# Side-chain changes in a nanobody against a gammaproteobacterial L,D-transpeptidase

The surface covered by the starting nanobody consisted of neighbouring strands and adjoining loops of an L,D-transpeptidase from Gammaproteobacteria. It combined small residues and accessible backbone with tyrosines and several charged side chains. Every structure and every change in binding described here was computed, not measured.

Target sequence: MKKTLSVLVKMSLFLSASSLAIPLDAAQSKHPKHHKSSVSASIPAEGRKVFIFNPRSLNWSIYGANGKLVRSGKAVGGKGYCPDVKRACRTPVGAYAIYHKEGPHFISSKYPLPRGGASMPWAMFFYKGFAIHGSNEMPGHHASHGCIRVYPNDARWMSGTLPVGTKVVVKSY

Starting nanobody sequence: QVQLQESGGGLVQAGGSLRLSCAVSGISFRFNLVYWYRQAPGKQRELVAIIIGEDITGYADSAKGRFTISRDNTKNTVYLQMDNLKPEDTAVYYCNAGDVFSDYWGQGTQVTVSS

Modelled complex:
């Protein structure tokens, strides 16, 4: 796949976001819900899509340009310590944006050390080498070197839905 | 109390160049995420370029190879260098600074590219 991605971000402040007919409950993953607070139904509108990773709740949520929740699901991020690199490897907290996307067969050039080769389907890079990507390794705790793992079907849907320029918020651990 | 001020727009002939500036004030820390957008008459606002941190950049297809986003942290300013300008680049150009909790827009600067 080519490294260059076409991005046409259309910012309509008044257009109907109701074209997203997926009810909040229907958009959630089949996995057990956390017993903590639910995902907010809305955020202040930004005129672009927003992806939020909440490491305390092990979830992602996506909001449309109008600030309404589109879909949410399980996410797994970077763990507190990575023995292979002998350092902390938490997903960096902050505000970022998808700047580059890869296809279904993308492979890490770095992990596993030393030669890479780990599958990263539908990788959506948001800061340095950190990406949102599909994974079948979705335990109930943080497990990556900093990437945000989502289920493969969620990653495929995200790749078709989230353009370059989608804001990526990583909340505090 | 974040404020963004764009400057550097104007009238230029096709093939020419402009450098837009987005001066950011009121931030007590180095902001991480800045966008350039543009909006032509009768069209929706569209992404032009992104800078994240010091040097991670992204571009819309219409901008690749012609536009370069950069930043100078000593001046709290983000730039958009626009080369080989075309009439279809005519628009109001806006900068936008995003953080985890907030989203801030400038007032815009007009770029007009004549044939």
């Amino acid at each position: 796949m080519k490294k260059t991605l076409s991005v046409l971000v259309k910012m309509s402040l008044f257009l109907s976001a109701s074209s997203l007919a997926i009810p909040l409950d229907a958009a959630q993953s089949k996995h057990p819900k956390h017993h903590k607070s639910s995902v907010s139904a809305s955020i202040p509108a930004e005129g672009r899509k927003v992806f939020i990773f909440n490491p305390r709740s092990l979830n992602w949520s996506i909001y449309g340009a109008n600030g309404k929740l589109v879909r949410s699901g399980k996410a797994v991020g970077g763990k507190g310590y990575c023995p292979d690199v002998k350092r902390a490897c938490r997903t960096p907290v902050g505000a970022y944006a998808i700047y580059h996307k890869e296809g279904p067969h993308f492979i890490s050039s770095k992990y596993p050390l030393p030669r890479g080769g780990a599958s990263m389907p539908w990788a959506m890079f948001f800061y340095k080498g950190f990406a949102i990507h599909g994974s079948n390794e979705m335990p109930g705790h943080h497990a990556s070197h900093g990437c945000i793992r989502v289920y493969p079907n969620d990653a495929r849907w995200m790749s078709g839905t989230l353009p370059v320029g989608t804001k990526v918020v990583v909340k505090s651990y | 109390q974040v404020q963004l001020q764009e400057s550097g727009g104007g009238l230029v002939q096709a093939g020419g160049s402009l450098r837009l500036s987005c001066a950011v004030s009121g931030i007590s820390f180095r902001f991480n995420l800045v966008y350039w957008y543009r909006q032509a008459p009768g069209k929706q606002r569209e992404l032009v370029a992104i800078i994240i941190g010091e040097d991670i950049t992204g571009y819309a297809d219409s901008a690749k190879g012609r536009f370069t986003i950069s930043r100078d942290n000593t001046k709290n300013t983000v730039y958009l260098q626009m080369d080989n300008l075309k009439p279809e680049d005519t628009a109001v150009y806006y900068c936008n600074a995003g953080d985890v909790f907030s989203d801030y827009w400038g007032q815009g600067t007009q770029v007009t590219v004549s044939s």

Residues were numbered sequentially along each chain, without an antibody numbering scheme. The binder's CDR1 lay over the target's A95, Y96 and A97, and its CDR2 extended towards Y99, Y127 and K128. CDR3 met the target's E46, R48, G94, A95 and K167, while the framework residue Y37 also hydrogen-bonded to R48. Each step introduced changes into the best design so far and was compared with it.

## 1. I56F and V100F

Relative to the starting design, I56F and V100F made the predicted interaction much weaker. In CDR2, F56 kept the isoleucine's contacts with the target's Y99, Y127 and K128 and also reached K3. In CDR3, V100 had rested on the target's G94 and A95, whereas F100 lay on V93 and G94. The binder shifted, perhaps to accommodate the bulkier rings, and the pair was discarded.

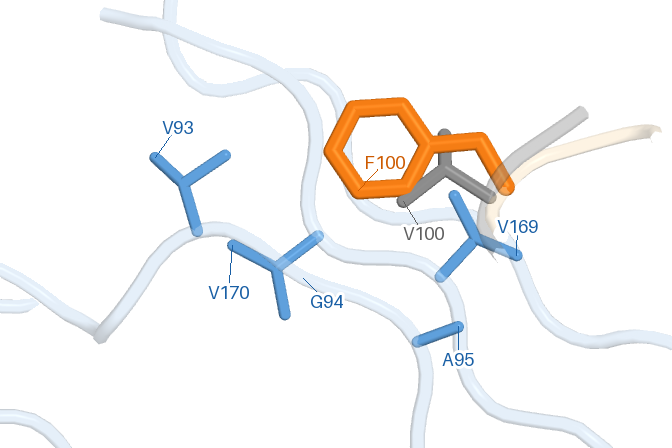
V100F beside the target's V93, G94, A95 and V169, with the old side chain in gray, the new one in orange and target residues in blue. These views use one predicted model apiece and draw its polar contacts as dashes; a bond that most other predictions lack is treated as absent in the text.

## 2. R30V and D103S

The variant with R30V and D103S showed reduced predicted binding and adopted a different pose. Position 30, in CDR1, had no consistent target contact as either residue. D103, in CDR3, had formed a salt bridge with the target's R48 while lying against the like-charged E46; S103 held neither. The serine thus removed both an attraction and a probable repulsion, and its effect could not be separated from that of R30V. Neither change was kept.

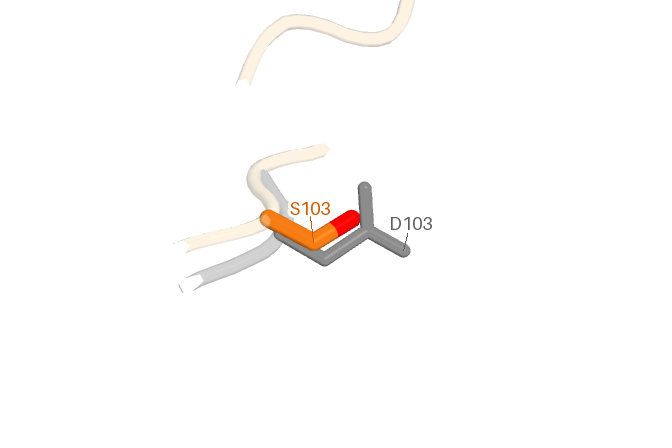
D103S with the two designs superposed and no target residue near enough to be drawn.

## 3. N96E and G98Y

Introduced into the starting binder, N96E and G98Y were a major setback for predicted binding. In CDR3, N96 had hydrogen-bonded to the target's R48, and G98 had only grazed A95 and K167. A glutamate could in principle pair with arginine, but its extra length, or the large tyrosine nearby, may have fitted poorly. No reliable placement emerged to distinguish these explanations, and the variant was dropped.

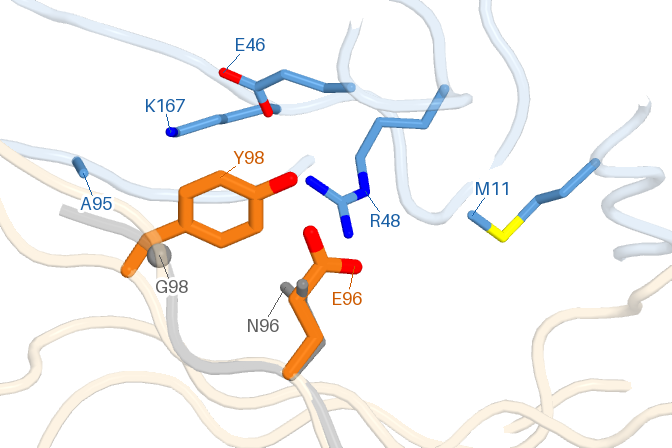
N96E and G98Y superposed on the earlier complex, near the target's E46, R48, A95 and K167.

## 4. Y35P and I52V

Together, Y35P and I52V sharply weakened modelled binding, leaving the binder's position uncertain. Y35 in CDR1 had lain against the target's R48, A97 and G165 and hydrogen-bonded to the G165 backbone. I52 in CDR2 had nestled among the target's Y96, A97, Y99 and Y127. Proline lacks the ring and hydroxyl of tyrosine and can distort a strand, while valine offers less nonpolar surface than isoleucine. Either could have been responsible, and both were rejected.

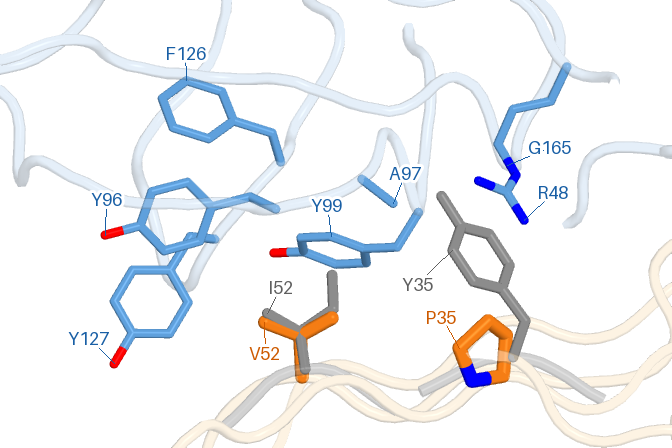
Y35P and I52V superposed on the earlier complex, near the target's R48, Y96, A97, Y99, Y127 and G165.

## 5. G98D and F101D

Placing G98D and F101D in CDR3 produced a large loss in predicted binding. G98 had only brushed the target's A95 and K167, and F101 had made no persistent contact, so lost contacts did not explain the result. Added negative charge near the target's E46, or an altered loop shape, may have contributed. The variant could not be positioned with confidence and was set aside.

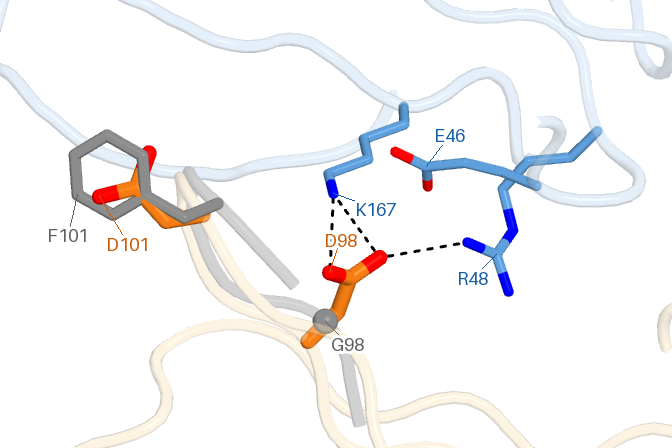
G98D and F101D with the target's E46, R48 and K167.

## 6. I52L and V100H

Compared with the starting design, I52L and V100H made the modelled interaction far weaker, and no dependable pose was found. Leucine branches differently from isoleucine and may not have matched the niche between the target's Y96, A97, Y99 and Y127. Histidine put a polar ring where valine had covered the target's G94 and A95. The pair was not retained.

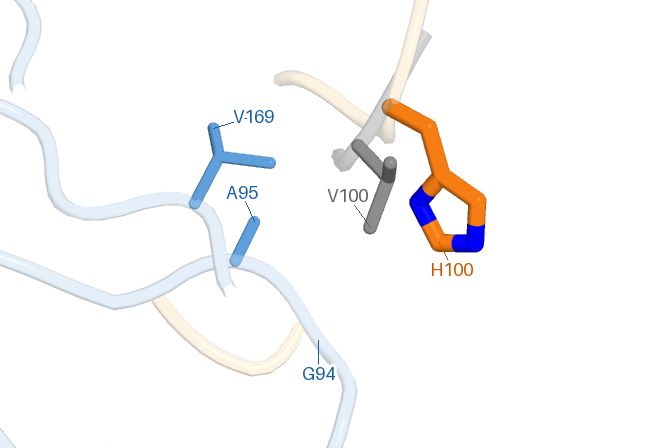
V100H superposed on the earlier complex, beside the target's G94, A95 and V169.

## 7. I56F and G98K

The variant carrying I56F and G98K displayed lower predicted binding. In its altered pose, F56 left the target's Y99, Y127 and K128 for S108, M120, F125 and G129, and K98 found no stable contact in place of the glycine's slight ones. A lysine near the target's R48 and K167 could have been repelled in the original pose, although I56F had also accompanied a movement in step 1. The starting design remained the best so far.

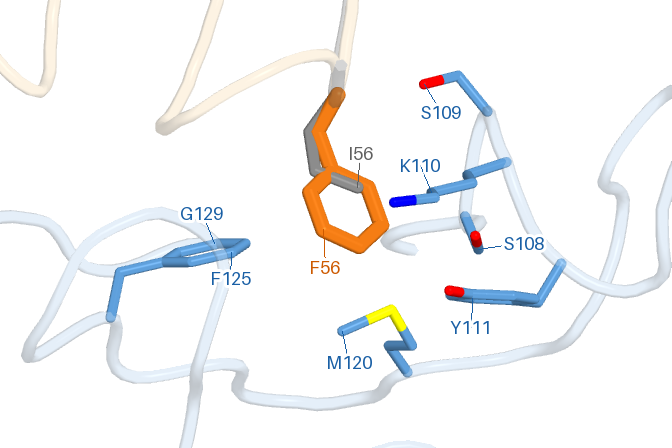
I56F with the two designs superposed, among target residues including S108, M120, F125 and G129.

## 8. Y59I and N96Y

In the starting binder, Y59I and N96Y were a severe setback for computed binding, and no credible complex resulted. Y59 in CDR2 had not steadily engaged the target, so any effect there was probably indirect. N96Y replaced the compact amide bonded to the target's R48 with a large ring. Together with step 3, this suggested limited room at position 96, though neither step tested that alone. Both changes were abandoned.

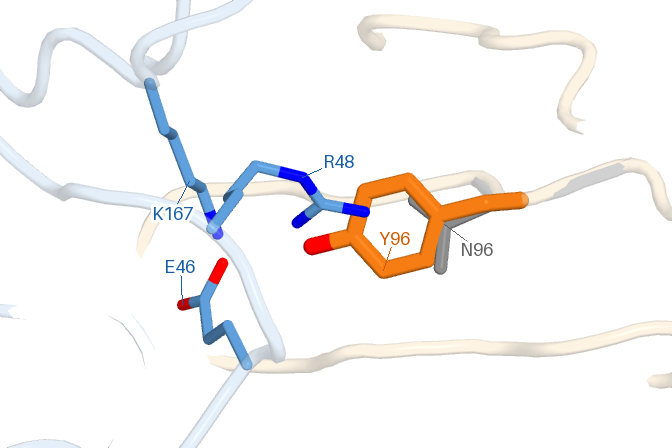
N96Y superposed on the earlier complex, near the target's E46, R48 and K167.

## 9. L33Q and G58M

The combined effect of L33Q and G58M was to weaken predicted binding greatly. L33 in CDR1 had covered the target's A95, Y96, A97 and K167, a patch where a buried glutamine amide might lack hydrogen-bond partners. G58 in CDR2 had just skimmed the target's Y99, and methionine may have crowded it. Without a trustworthy pose these remained conjectures, and the variant was discarded.

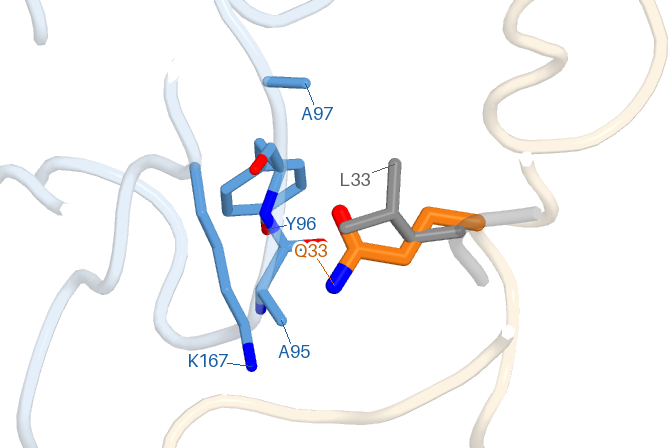
L33Q superposed on the earlier complex, over the target's A95, Y96, A97 and K167.

## 10. I52F and V100I

Introducing I52F and V100I brought a steep loss in modelled binding and left the pose unresolved. Phenylalanine demanded considerably more space than I52 had occupied among the target's Y96, A97, Y99 and Y127, whereas V100I added only one carbon near G94 and A95. A poor fit at position 52 seemed the likelier cause. The pair was rejected.

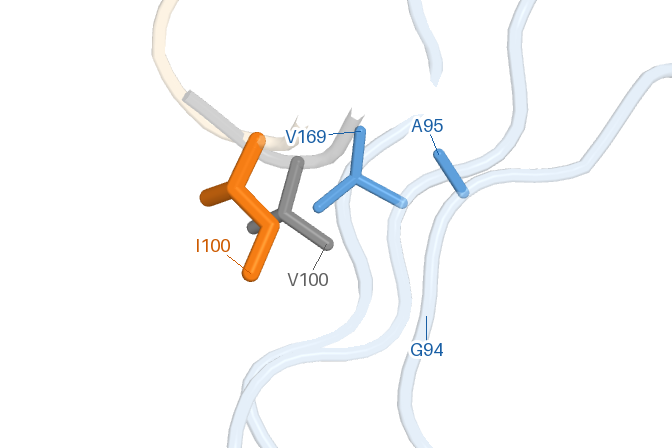
V100I superposed on the earlier complex, beside the target's G94, A95 and V169.

## 11. G98N and V100I

Relative to the starting design, G98N and V100I made the predicted interaction stronger. Where glycine had hardly reached the target, N98 hydrogen-bonded to R48 and K167 and rested against the lysine. A small neutral amide could plausibly serve these basic residues without adding charge near E46. I100 kept the target's G94 and exchanged A95 for the hydrophobic V169, while the binder's Y35 lost its contact with A97.

The credit could not be divided, but the tolerance of V100I here pointed further towards I52F as the problem in step 10. This variant became the best design so far.

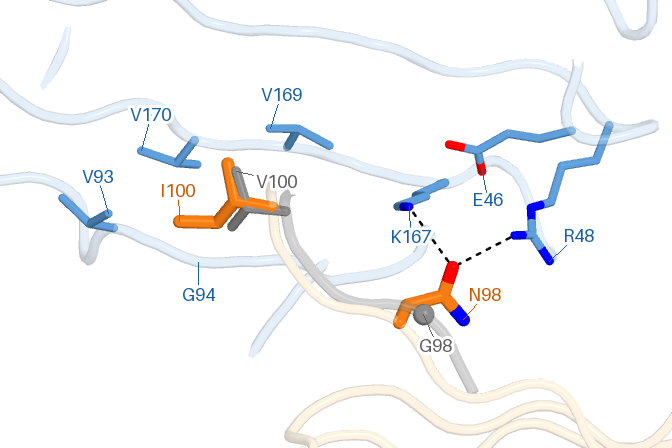
G98N and V100I with the target's E46, R48, V93, G94, K167 and V169.

## 12. I50L and G58S

The variant adding I50L and G58S showed improved predicted binding. In CDR2, I50 had pressed on the target's A97, whereas L50 only grazed A97, I98 and G165. S58 settled against the target's Y99, which the glycine had not steadily contacted, and the binder's framework R45 gained a hydrogen bond to the target's E46 backbone. Serine may have filled a gap too small for the methionine of step 9. Both changes were carried forward.

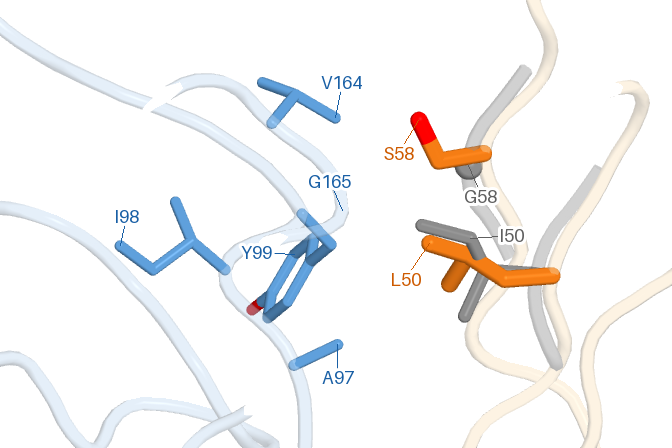
I50L and G58S with the target's A97, I98, Y99, V164 and G165.

## 13. E54D, S102N and D103S

Introduced into this binder, E54D, S102N and D103S were an improvement for predicted binding. Position 54 in CDR2 stayed free of lasting contacts, and position 102 in CDR3 still only brushed the target's K167. S103 gave up the salt bridge to the target's R48 and the close approach to E46, retaining only slight contact with them and K167.

Relief of repulsion from E46 may have outweighed the lost bridge. However, D103S had accompanied a decline in step 2, so any benefit probably depended on the other changes present. All three were kept.

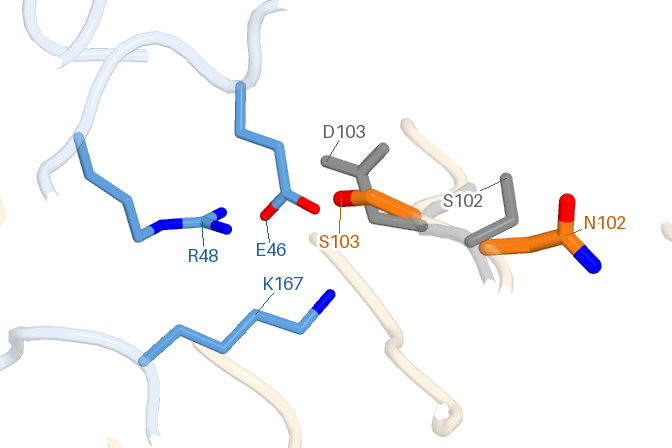
S102N and D103S with the target's E46, R48 and K167.

## 14. Y35R and I56L

Together, Y35R and I56L weakened computed binding substantially, and the binder sat differently. R35 lost the tyrosine's contacts with the target's R48, A97 and G165 and merely grazed the target's H100. L56 moved from the target's Y99, Y127 and K128 to F106, S108, S109 and F125. An arginine facing R48 would plausibly have been repelled, and the pair was dropped.

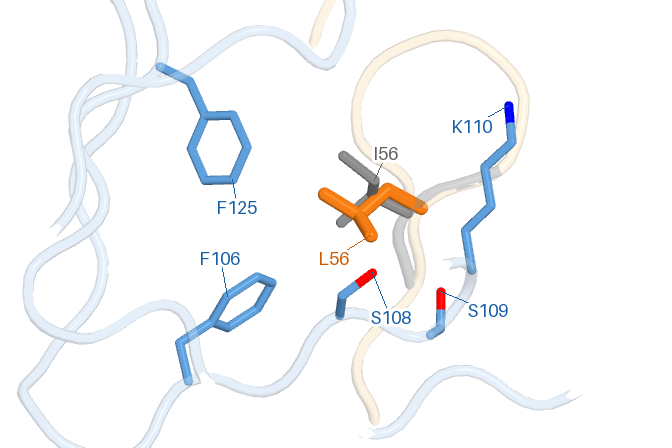
I56L with the two designs superposed, near the target's F106, S108, S109 and F125.

## 15. Y35K and I56Q

In the best design so far, Y35K and I56Q produced a large loss in predicted binding, again with a changed pose. K35 had no consistent target contact, and the tyrosine's bond to the G165 backbone was gone. Q56 left the target's Y99, Y127 and K128, lying against S108 and hydrogen-bonding to it and to the S109 backbone. These bonds apparently did not compensate for the original packing, and neither change was kept.

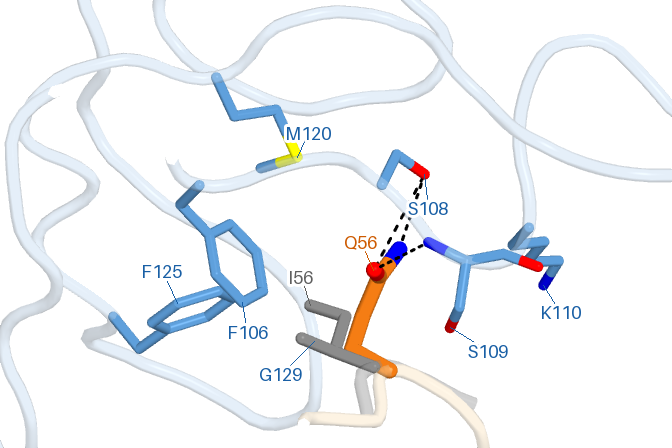
I56Q with the two designs superposed, near the target's F106, S108, S109 and F125.

## 16. I100V and S103H

Against the best design so far, I100V and S103H made the modelled interaction much weaker. The binder repositioned: I100 had covered the target's V93, G94 and V169, but V100 lay on A97 and Y99. H103 lost even the serine's light contacts with the target's E46, R48 and K167. Since valine had been compatible with the starting pose, the bulkier histidine was a reasonable but unproven suspect. The variant was discarded.

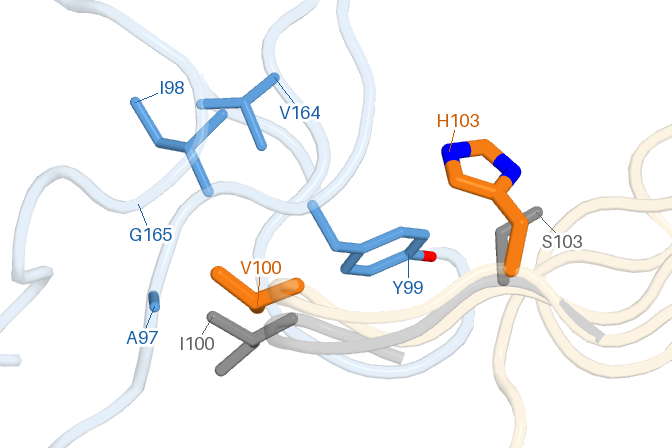
I100V and S103H with the two designs superposed, near the target's A97, I98, Y99, V164 and G165.

## 17. L33M and Y35W

The variant with L33M and Y35W showed greatly reduced predicted binding. M33 preserved the leucine's contacts with the target's A95, Y96, A97 and K167. W35 still lay against the target's R48, A97 and G165 and added K167, but it lacked the hydrogen bond to the G165 backbone.

Elsewhere, the binder's N32 and L47 gained contact with the target's Y96 and V164, respectively, S58 bonded to the Y99 backbone, and I52 lost Y96. The missing bond to G165 may have mattered, but the contacts did not fully explain so large a decline. Both changes were rejected.

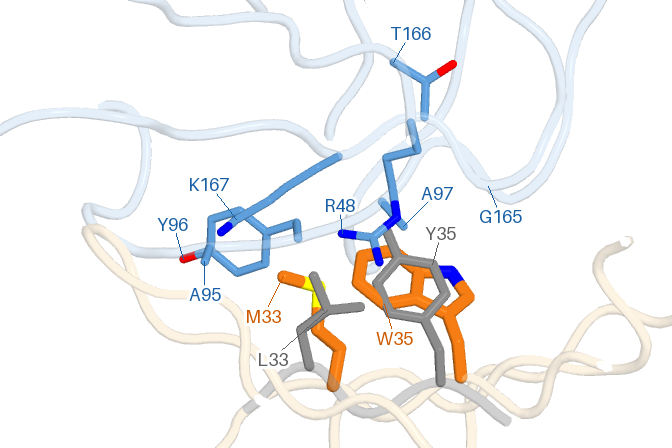
L33M and Y35W with the target's R48, A95, Y96, A97, G165 and K167.

## The resulting design and the preferences of the target

The best design overall came from step 13 and carried I50L, E54D, G58S, G98N, V100I, S102N and D103S. Its interface was modelled with confidence, and its predicted binding was far better than that of the starting design.

Final nanobody sequence: QVQLQESGGGLVQAGGSLRLSCAVSGISFRFNLVYWYRQAPGKQRELVALIIGDDITSYADSAKGRFTISRDNTKNTVYLQMDNLKPEDTAVYYCNANDIFNSYWGQGTQVTVSS

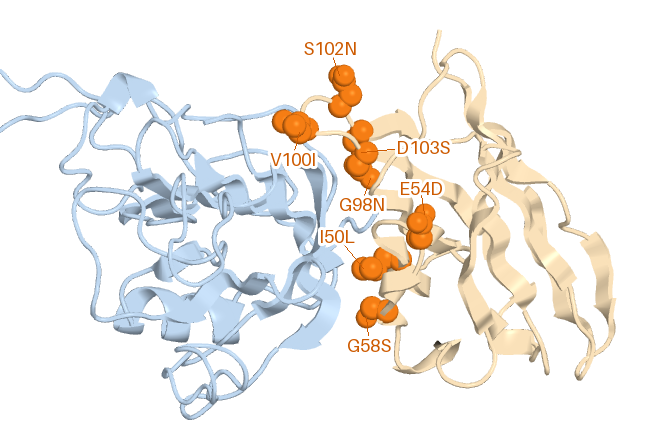
The whole complex, with the target in pale blue, the binder in pale orange and side chains that differ from the start as orange spheres.

Because changes were always made in combination, the preferences of single positions remained inferences. Over the target's strands, the predictions favored closely fitting aliphatic side chains: L33 on A95, Y96 and A97; I52 among Y96, A97, Y99 and Y127; I56 against Y99, Y127 and K128; and I100 over V93, G94 and V169. A small serine at binder position 58 added contact with the target's Y99.

Around the target's basic residues, the predictions favored neutral hydrogen-bonding groups. The binder's Y37 and N96 bonded to R48, and N98 to K167. Y35 combined packing on R48 and A97 with a bond to the G165 backbone, and N32 bonded to the A95 backbone. At binder position 103, serine near the target's E46 suited the improved design, though not every context.

The predictions argued against replacing the binder's L33, Y35, I52, I56 or N96, even with similar residues. They also disfavored designs with charged side chains at positions 35 and 98, or with rings at positions 96, 98, 100 and 103.